Mutating an antibody Fv against a Bacillus velezensis regulator

The target is a helix-turn-helix transcriptional regulator from Bacillus velezensis.

Target sequence: MSSRLFAQKYPLAYNCNEVIEMKITVKPRLGALLSQLGWSQSELSRRSGVTQSAISRFDNSERHYDWHVASIMKATGVKYEELFEVKEVTEEDAE

Starting heavy and light chains, each numbered sequentially: VH: EVQLVESGGGLVQPGKSLKLSCEASGFTIGNHLMHWVRQAPGRGLESVAYILGLFSTKKYADAVKGRFTVSRDNAKNLLFLQMNILKSEDTAMYYCARIQKNTSYWGQGTMVTVSS VL: DIQMTQSPSSLPASLGDRVTINCQASQDISNSLNWYQQKPGKAPKLLIYYANKLKDGVPSRFSGSGSGRDSSFTISSLESEDIGSYYCQQREQLLPTFGPGTKLEIK

Modelled complex:
């Protein structure tokens, strides 16, 4: 057993070198935004120029074209953080 | 079920400030696009401001930009309108509203009179 | 901002009359137009949405039509309870704008 847990920067415990990895998670919330606005998906399609099928898949996709995101933001007037829930989580939380 | 109740109106001198409140019940205010609309005595309806979403996206009518601020307290289900540098032209009944495509909910209004 | 106009500004009418109010927008608003009724001392009440759709509970004598820049609102047979002011409202922009209103009065 080594005392590596108590190297430099601390502290109270013998472990001072553990690096906690931070991860950013992103969850789309276009459905919630449309509900707040009282818009149908076809209404957003008309206003943004994004196809209704792309809008329908938006919240269930991990990937979005930049121009879809920008067009939806322009049509709704909202910032990225309104369209996507952004969280910073630790490695312990991510699992 | 859905109710909106405005308060905080009154008589104020030009150049002074007033804060209006709107208490919402029957729904969660932070989940909806919320509006302030005013009506000067004997005149028509005029949109003042809106607030939308979790991060408070806001927009103002040109006549009030830089003087009025819309805000809310989601925990208390309250909407606010901070009115600074009031002018006689701001004299109106002020309504809190939730305006949707197929329905709208309005409060009873609170009267603001700006007079020297 | 989209400017809205209404005509007429004042409309004296008799019970049973067919009444029409016109609304014009400064630019194309598609069918994103509402009609409201306001009684004195009361908040506005939504009657018509999407230019021609009747809100639930609103009597069928009320109707709306039009799209683009020109819209109209009609009461097929005026009743005494219909007295008040009527406003069109565009919702193409998130900050809506209203017409100046039409005051409907009994002759």

All structures and outcomes here are computed, not measured, and real binding may differ.

1. Heavy G53 grazes target Q36 and E82, heavy S56 grazes E82, and heavy T57 rests on target V78. Are G53→L, S56→R and T57→I bad news for predicted binding? Result: yes, and the starting design remains the incumbent, the best so far. No reliable placement emerges, so contacts cannot explain the loss.

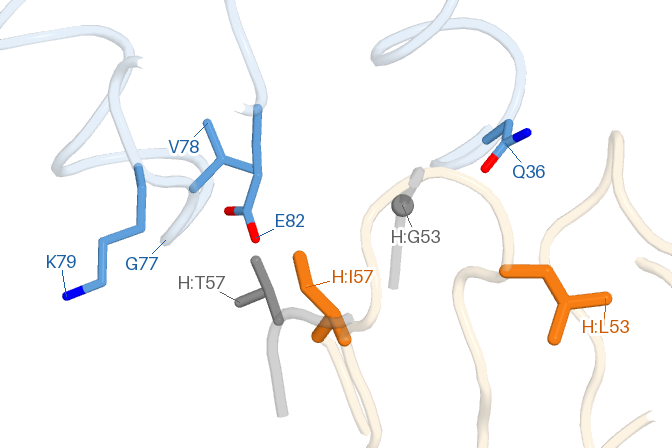
Heavy T57→I and G53→L near target Q36, V78 and E82, with old side chains gray, new ones orange and target residues blue. Each close-up shows one of several predicted models, with close polar atoms joined by dashes; the discussion ignores those that don't recur across predictions.

2. Heavy F55 lies against target E81 and E82. Light E92 forms a salt bridge with target R46, and light L94 nestles against target L37, W39 and T76. Do F55→R, E92→Y and L94→H compromise predicted binding? Result: yes, and they are dropped. The complex is too uncertain to show which mutation matters.

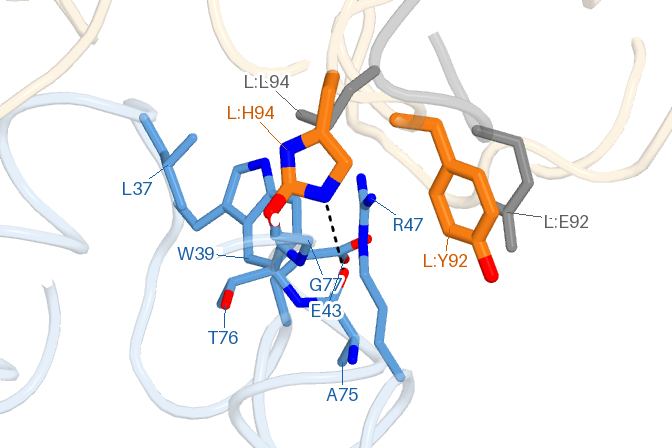
Light L94→H and E92→Y near target L37, W39, E43 and R47.

3. Heavy K101 brushes target G38. Is the K101→R variant expected to hold on as well as the incumbent? Result: yes, about as well, and the incumbent stays. Arginine skims target G38, W39 and S40, probably too lightly to matter.

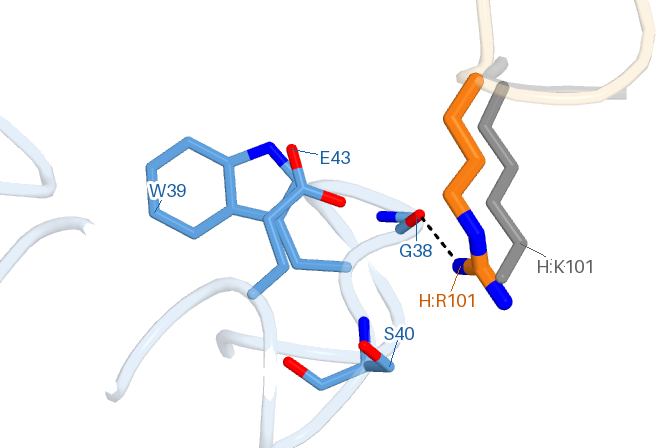
Heavy K101→R beside target G38, W39 and S40.

4. Light S30 just reaches target R46. What does S30→Y do to complex formation? Result: it is predicted to favor it, making a new incumbent. Tyrosine lies against R46, and the heavy G53 backbone gains a hydrogen bond to target Q36. A ring plausibly offers arginine's flat, charged end more surface than serine can.

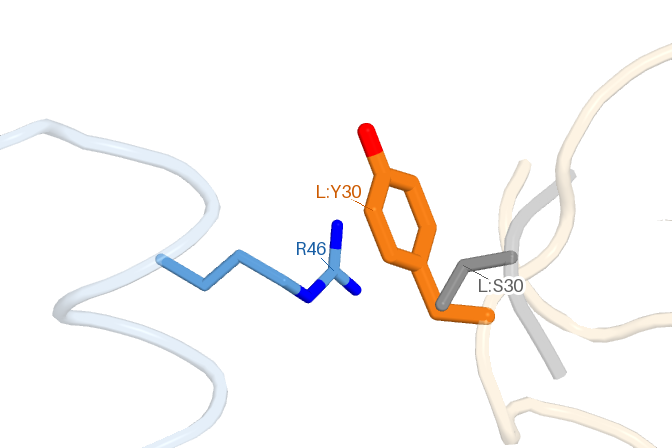
Light S30→Y beside target R46.

5. Heavy L52 sits against target Q36 and L37. Light S32 hydrogen-bonds to target E43, and light R91 to the target L37 backbone. Are L52→V, S32→V and R91→N bad news for modelled binding? Result: yes, and they are discarded. V52 keeps its neighbors, but both light-chain bonds vanish, as does heavy G53's bond to Q36. These losses may outweigh new heavy-chain contacts elsewhere.

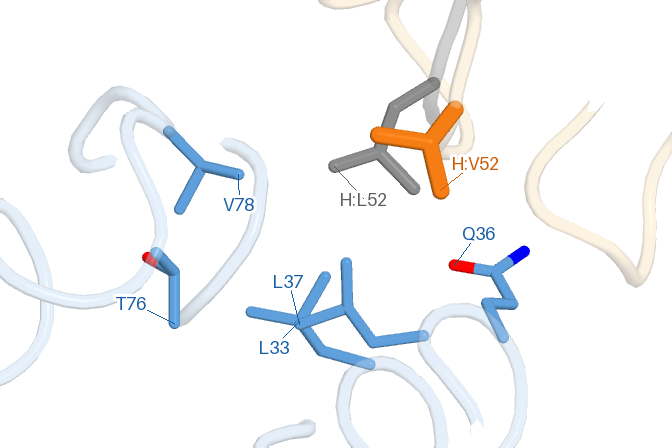
Heavy L52→V near target L33, Q36 and L37.

6. Heavy L54 and F55 both bond to target E82 through their backbones, and F55 leans on target E81 and E82. Do L54→F and F55→L compromise predicted binding? Result: no, they strengthen it and join the incumbent. F54 settles against target R29 and A32, L55 preserves the old contacts, and heavy T57 gains hydrogen bonds to E82. The ring seems well placed at 54, though the two mutations share the credit.

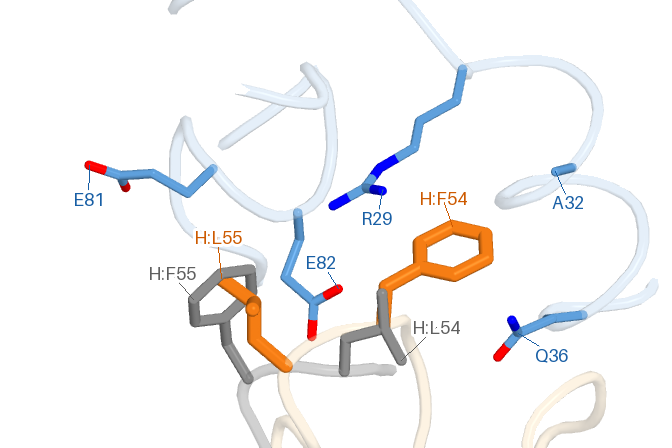
Heavy F55→L and L54→F near target R29, A32, E81 and E82.

7. Heavy H32 grazes target Q36, heavy L52 meets target L33 and L37, and heavy K101 rests on target G38. Is a variant with H32→Y, L52→I and K101→Q expected to hold on as well? Result: yes, even better, and it becomes the incumbent. I52 fits against Q36 and L37, while Y32 and Q101 make only faint contact. Two light-chain polar contacts disappear, so the contacts do not readily explain the gain.

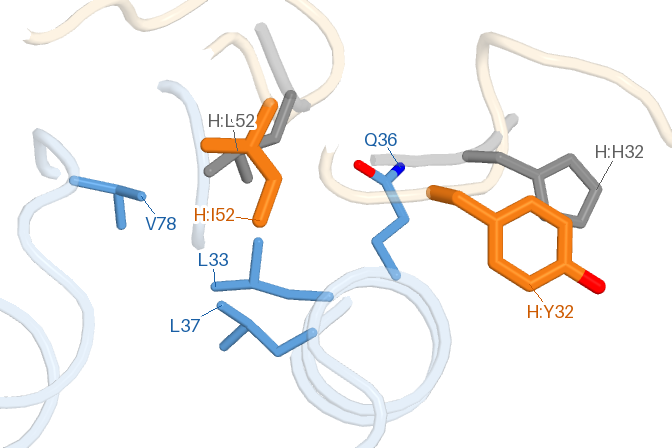
Heavy L52→I and H32→Y near target L33, Q36 and L37.

8. Heavy N31 skims target S35 and Q36, heavy L55 lies against target E81 and E82, and light Y30 against target R46. How do N31→Y, L55→Y and Y30→F affect complex formation? Result: it is predicted to be strongly disfavored, and none is kept. The new residues touch much the same partners, but heavy F54 leaves target R29 and A32, and heavy T57 loses its backbone bond to E82. A second ring may unsettle this loop.

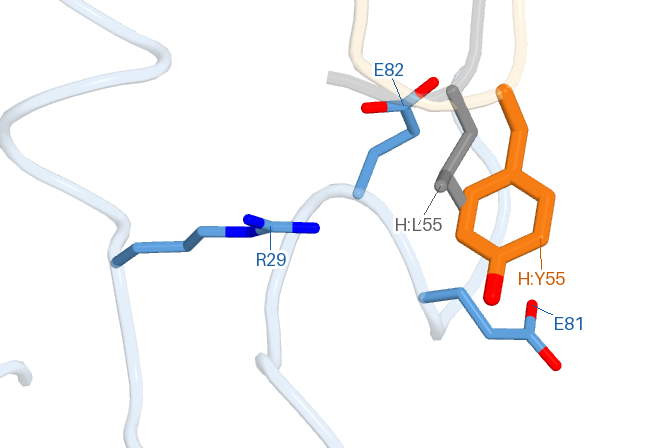
Heavy L55→Y near target R29, E81 and E82.

9. Heavy I52 contacts target Q36 and L37, and the heavy S56 backbone bonds to target E82. Are I52→L and S56→P bad news for predicted binding? Result: yes, very bad, and the incumbent stands. Both contacts loosen, and backbone bonds from heavy L33 to Q36 and heavy F54 to E82 break. Earlier incumbents tolerated L52, so suspicion falls on proline, which stiffens the backbone and has no amide hydrogen to donate.

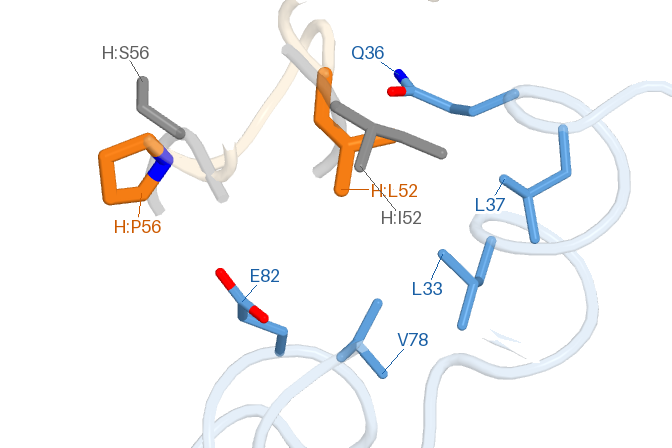
Heavy I52→L and S56→P near target Q36, L37 and E82.

10. Heavy F54 covers target R29 and A32, with a backbone bond to target E82. Does F54→P compromise predicted binding? Result: yes, severely, so F54 stays. Proline retains only the R29 contact, and heavy G53 loses its bond to target Q36. This position likely needs both a large side chain and a backbone free to hydrogen-bond.

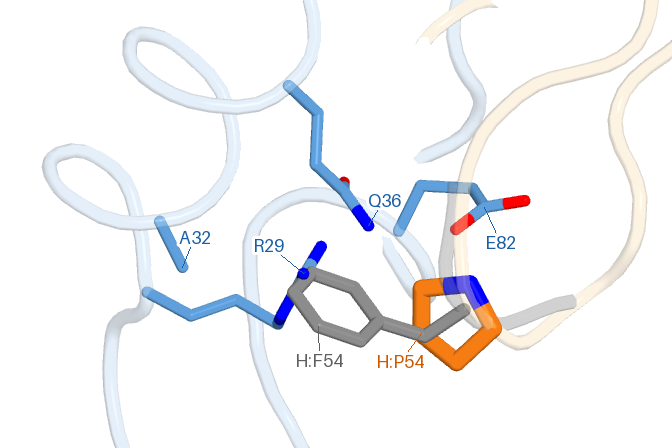
Heavy F54→P near target R29, A32 and E82.

11. Heavy F54 touches target R29, A32 and E82, while light L94 sits against target L37, W39 and T76. Is a variant with F54→L and L94→P expected to hold on as well? Result: no, far less well, and it is set aside. L54 misses A32, and P94 makes no lasting contact. Losing nonpolar surface at two separate patches is the likely cost.

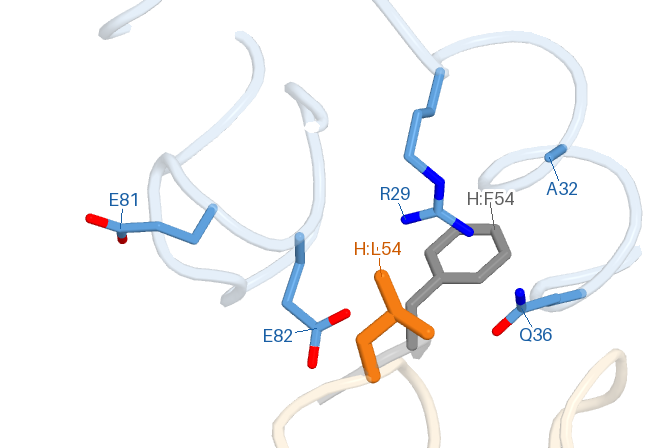
Heavy F54→L near target R29, A32 and E82.

12. Heavy L33 bonds to target Q36, backbone to backbone. What does L33→M do to complex formation? Result: it is predicted to leave it about the same, and leucine stays. Methionine keeps the bond, presumably because the side chain takes no direct part in it.

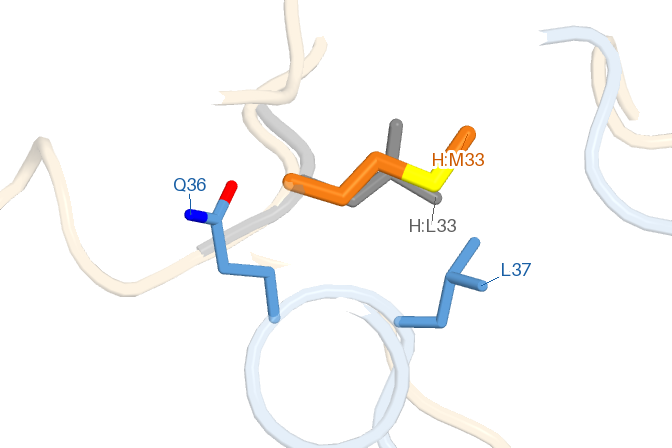
Heavy L33→M near target Q36 and L37.

13. Heavy I52 rests on target Q36 and L37, and the heavy G53 backbone bonds to Q36. Are I52→M and G53→R bad news for modelled binding? Result: yes, very bad, and neither is kept. M52 shifts to target V78. R53 bonds to target Q36 and E82 but brings positive charge near target R29, while heavy L33 and F54 lose their backbone bonds. Crowding and repulsion may both contribute.

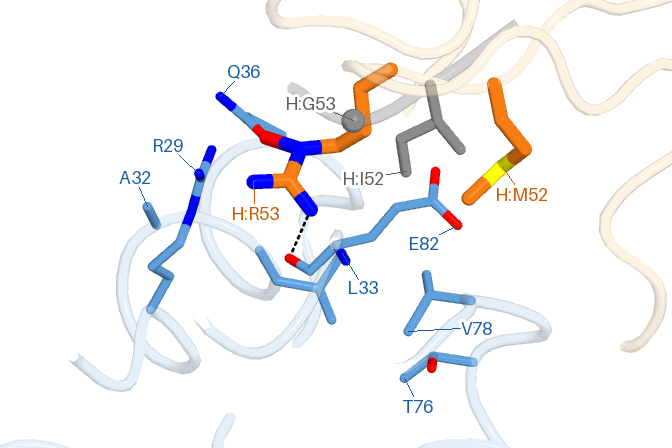
Heavy G53→R and I52→M near target R29, Q36, V78 and E82.

14. Heavy N31 brushes target S35 and Q36, heavy L33 bonds to Q36, and heavy F54 touches target R29, A32 and E82. Do N31→D, L33→E and F54→P compromise predicted binding? Result: yes, severely, and the incumbent holds. D31 gains a backbone bond to Q36, but heavy positions 33, 53, 54 and 56 lose theirs to the target. P54, already costly alone, could account for much of this.

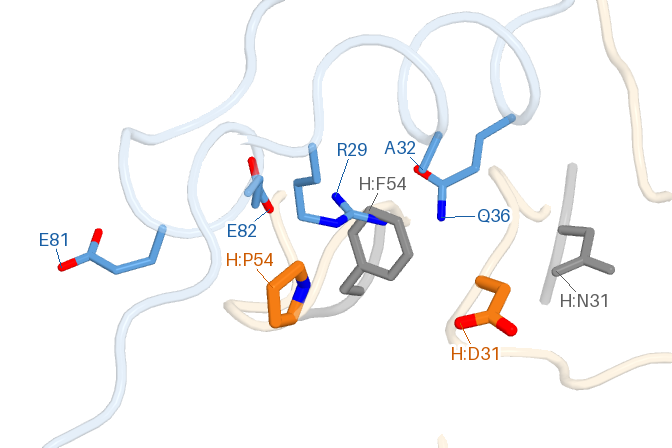
Heavy F54→P and N31→D near target R29, A32, Q36 and E82.

15. Heavy F54 lies on target R29 and A32. Backbone bonds join heavy S56 to target E82 and light R91 to target R47. Is a variant with F54→Q, S56→H and R91→D expected to hold on as well? Result: no, less well, and it is dropped. D91 keeps its bond, but Q54 misses A32, H56 loses steady contact, and heavy T57 no longer bonds to E82. The weakened grip there is a plausible cause.

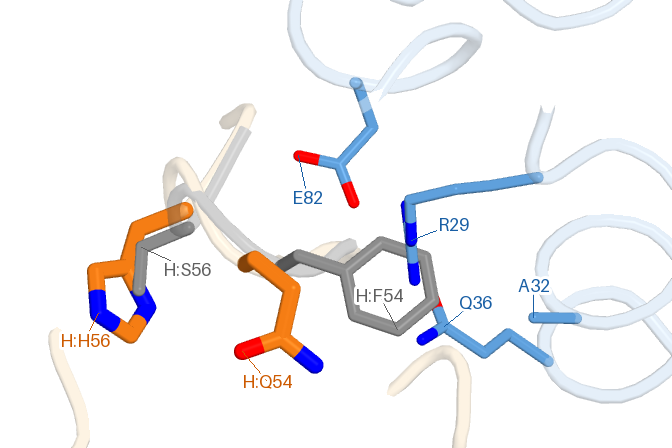
Heavy F54→Q and S56→H near target R29, A32 and E82.

16. Heavy F54 covers target R29 and A32, heavy L55 meets target E81 and E82, and light E92 pairs with target R46. How do F54→A, L55→F and E92→Y affect complex formation? Result: it is predicted to be strongly disfavored, and the incumbent remains. With no trustworthy structure, the cause stays open, although a ring and a salt bridge are both sacrificed.

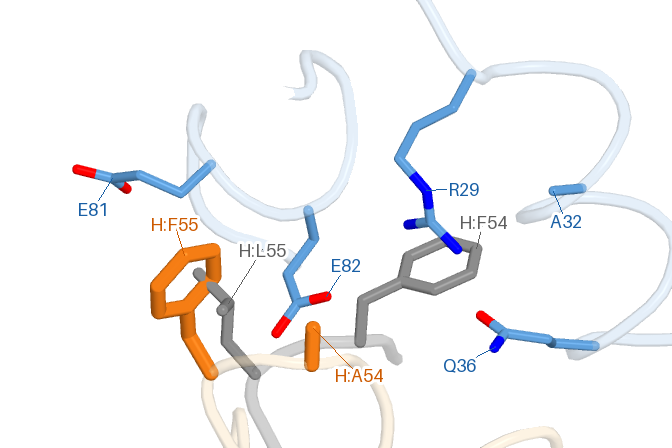
Heavy L55→F and F54→A near target R29, A32, E81 and E82.

17. Heavy N31 skims target S35 and Q36, light S32 hydrogen-bonds to target R46, and the light R91 backbone bonds to target R47. Are N31→D, S32→Q and R91→L bad news for predicted binding? Result: no, good news, and all three enter the incumbent. D31 remains peripheral, Q32 bonds to R47, and L91 keeps the backbone bond. Light E92 adds a salt bridge to R47, despite nearing target E43. Less positive charge beside two target arginines may help, though no mutation is isolated.

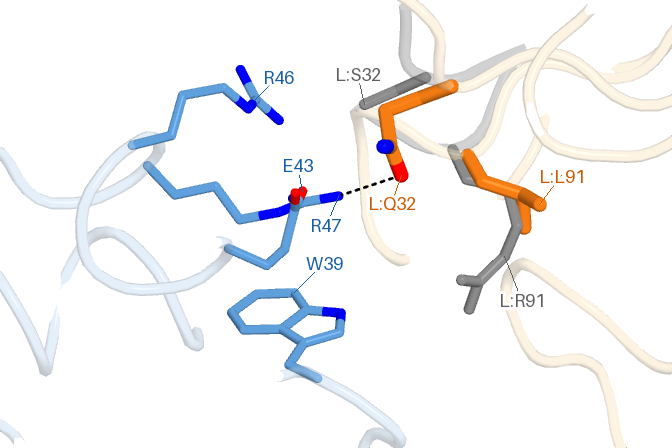
Light S32→Q and R91→L near target E43, R46 and R47.

18. Heavy L55 lies against target E81 and E82, and light E92 forms salt bridges with target R46 and R47. Do L55→V and E92→I compromise predicted binding? Result: yes, severely, and they are discarded. V55 falls short of E81, I92 cannot form salt bridges, and light Y30 leaves R46. Losing the charge pairing probably matters, though valine may share the blame.

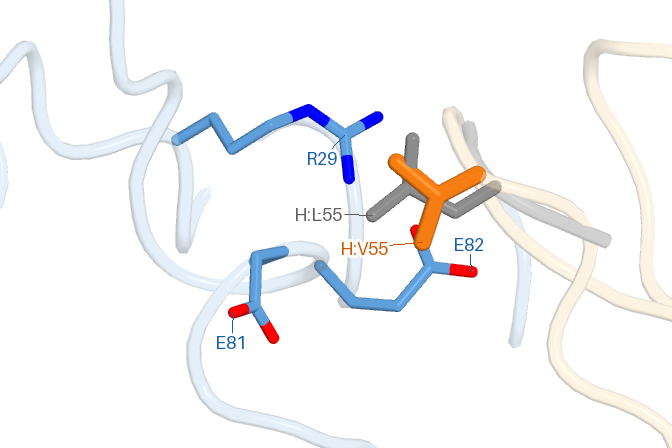
Heavy L55→V near target R29, E81 and E82.

The best design comes from round 17 and is predicted to bind far better than the start, with a confidently modelled interface. It carries heavy N31→D, H32→Y, L52→I, L54→F, F55→L and K101→Q, and light S30→Y, S32→Q and R91→L.

Final sequences: VH: EVQLVESGGGLVQPGKSLKLSCEASGFTIGDYLMHWVRQAPGRGLESVAYIIGFLSTKKYADAVKGRFTVSRDNAKNLLFLQMNILKSEDTAMYYCARIQQNTSYWGQGTMVTVSS VL: DIQMTQSPSSLPASLGDRVTINCQASQDIYNQLNWYQQKPGKAPKLLIYYANKLKDGVPSRFSGSGSGRDSSFTISSLESEDIGSYYCQQLEQLLPTFGPGTKLEIK

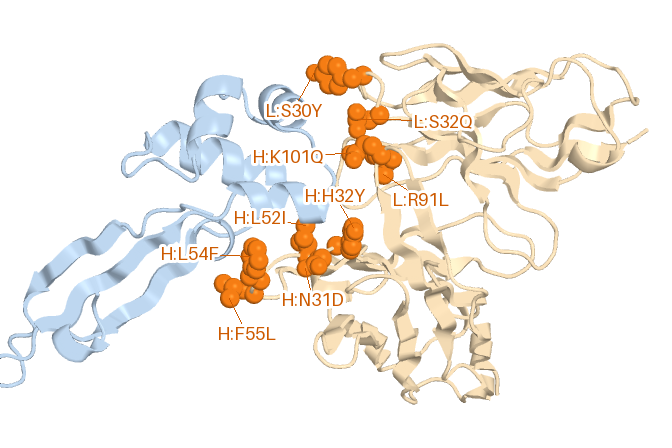
The whole final complex, with the target pale blue, the binder pale orange and side chains that differ from the start as orange spheres.

What does this target want? In the heavy chain, the predictions favor branched, nonpolar I52 against target L33, Q36 and L37, aromatic F54 over target R29 and A32, and L55 along target E81 and E82. Hydrogen bonds, mostly from the backbone, tie heavy L33 and G53 to target Q36 and heavy 54 through 57 to target E82.

In the light chain, they favor surrounding target R46 and R47 with aromatic Y30, polar Q32, uncharged L91 and acidic E92, while nonpolar L94 covers target L37, W39 and T76.

They disfavor proline or a smaller side chain at heavy 54. They also argue against bulk at heavy 53 and replacing heavy S56, light E92 or light L94, though those changes were only tried alongside other mutations.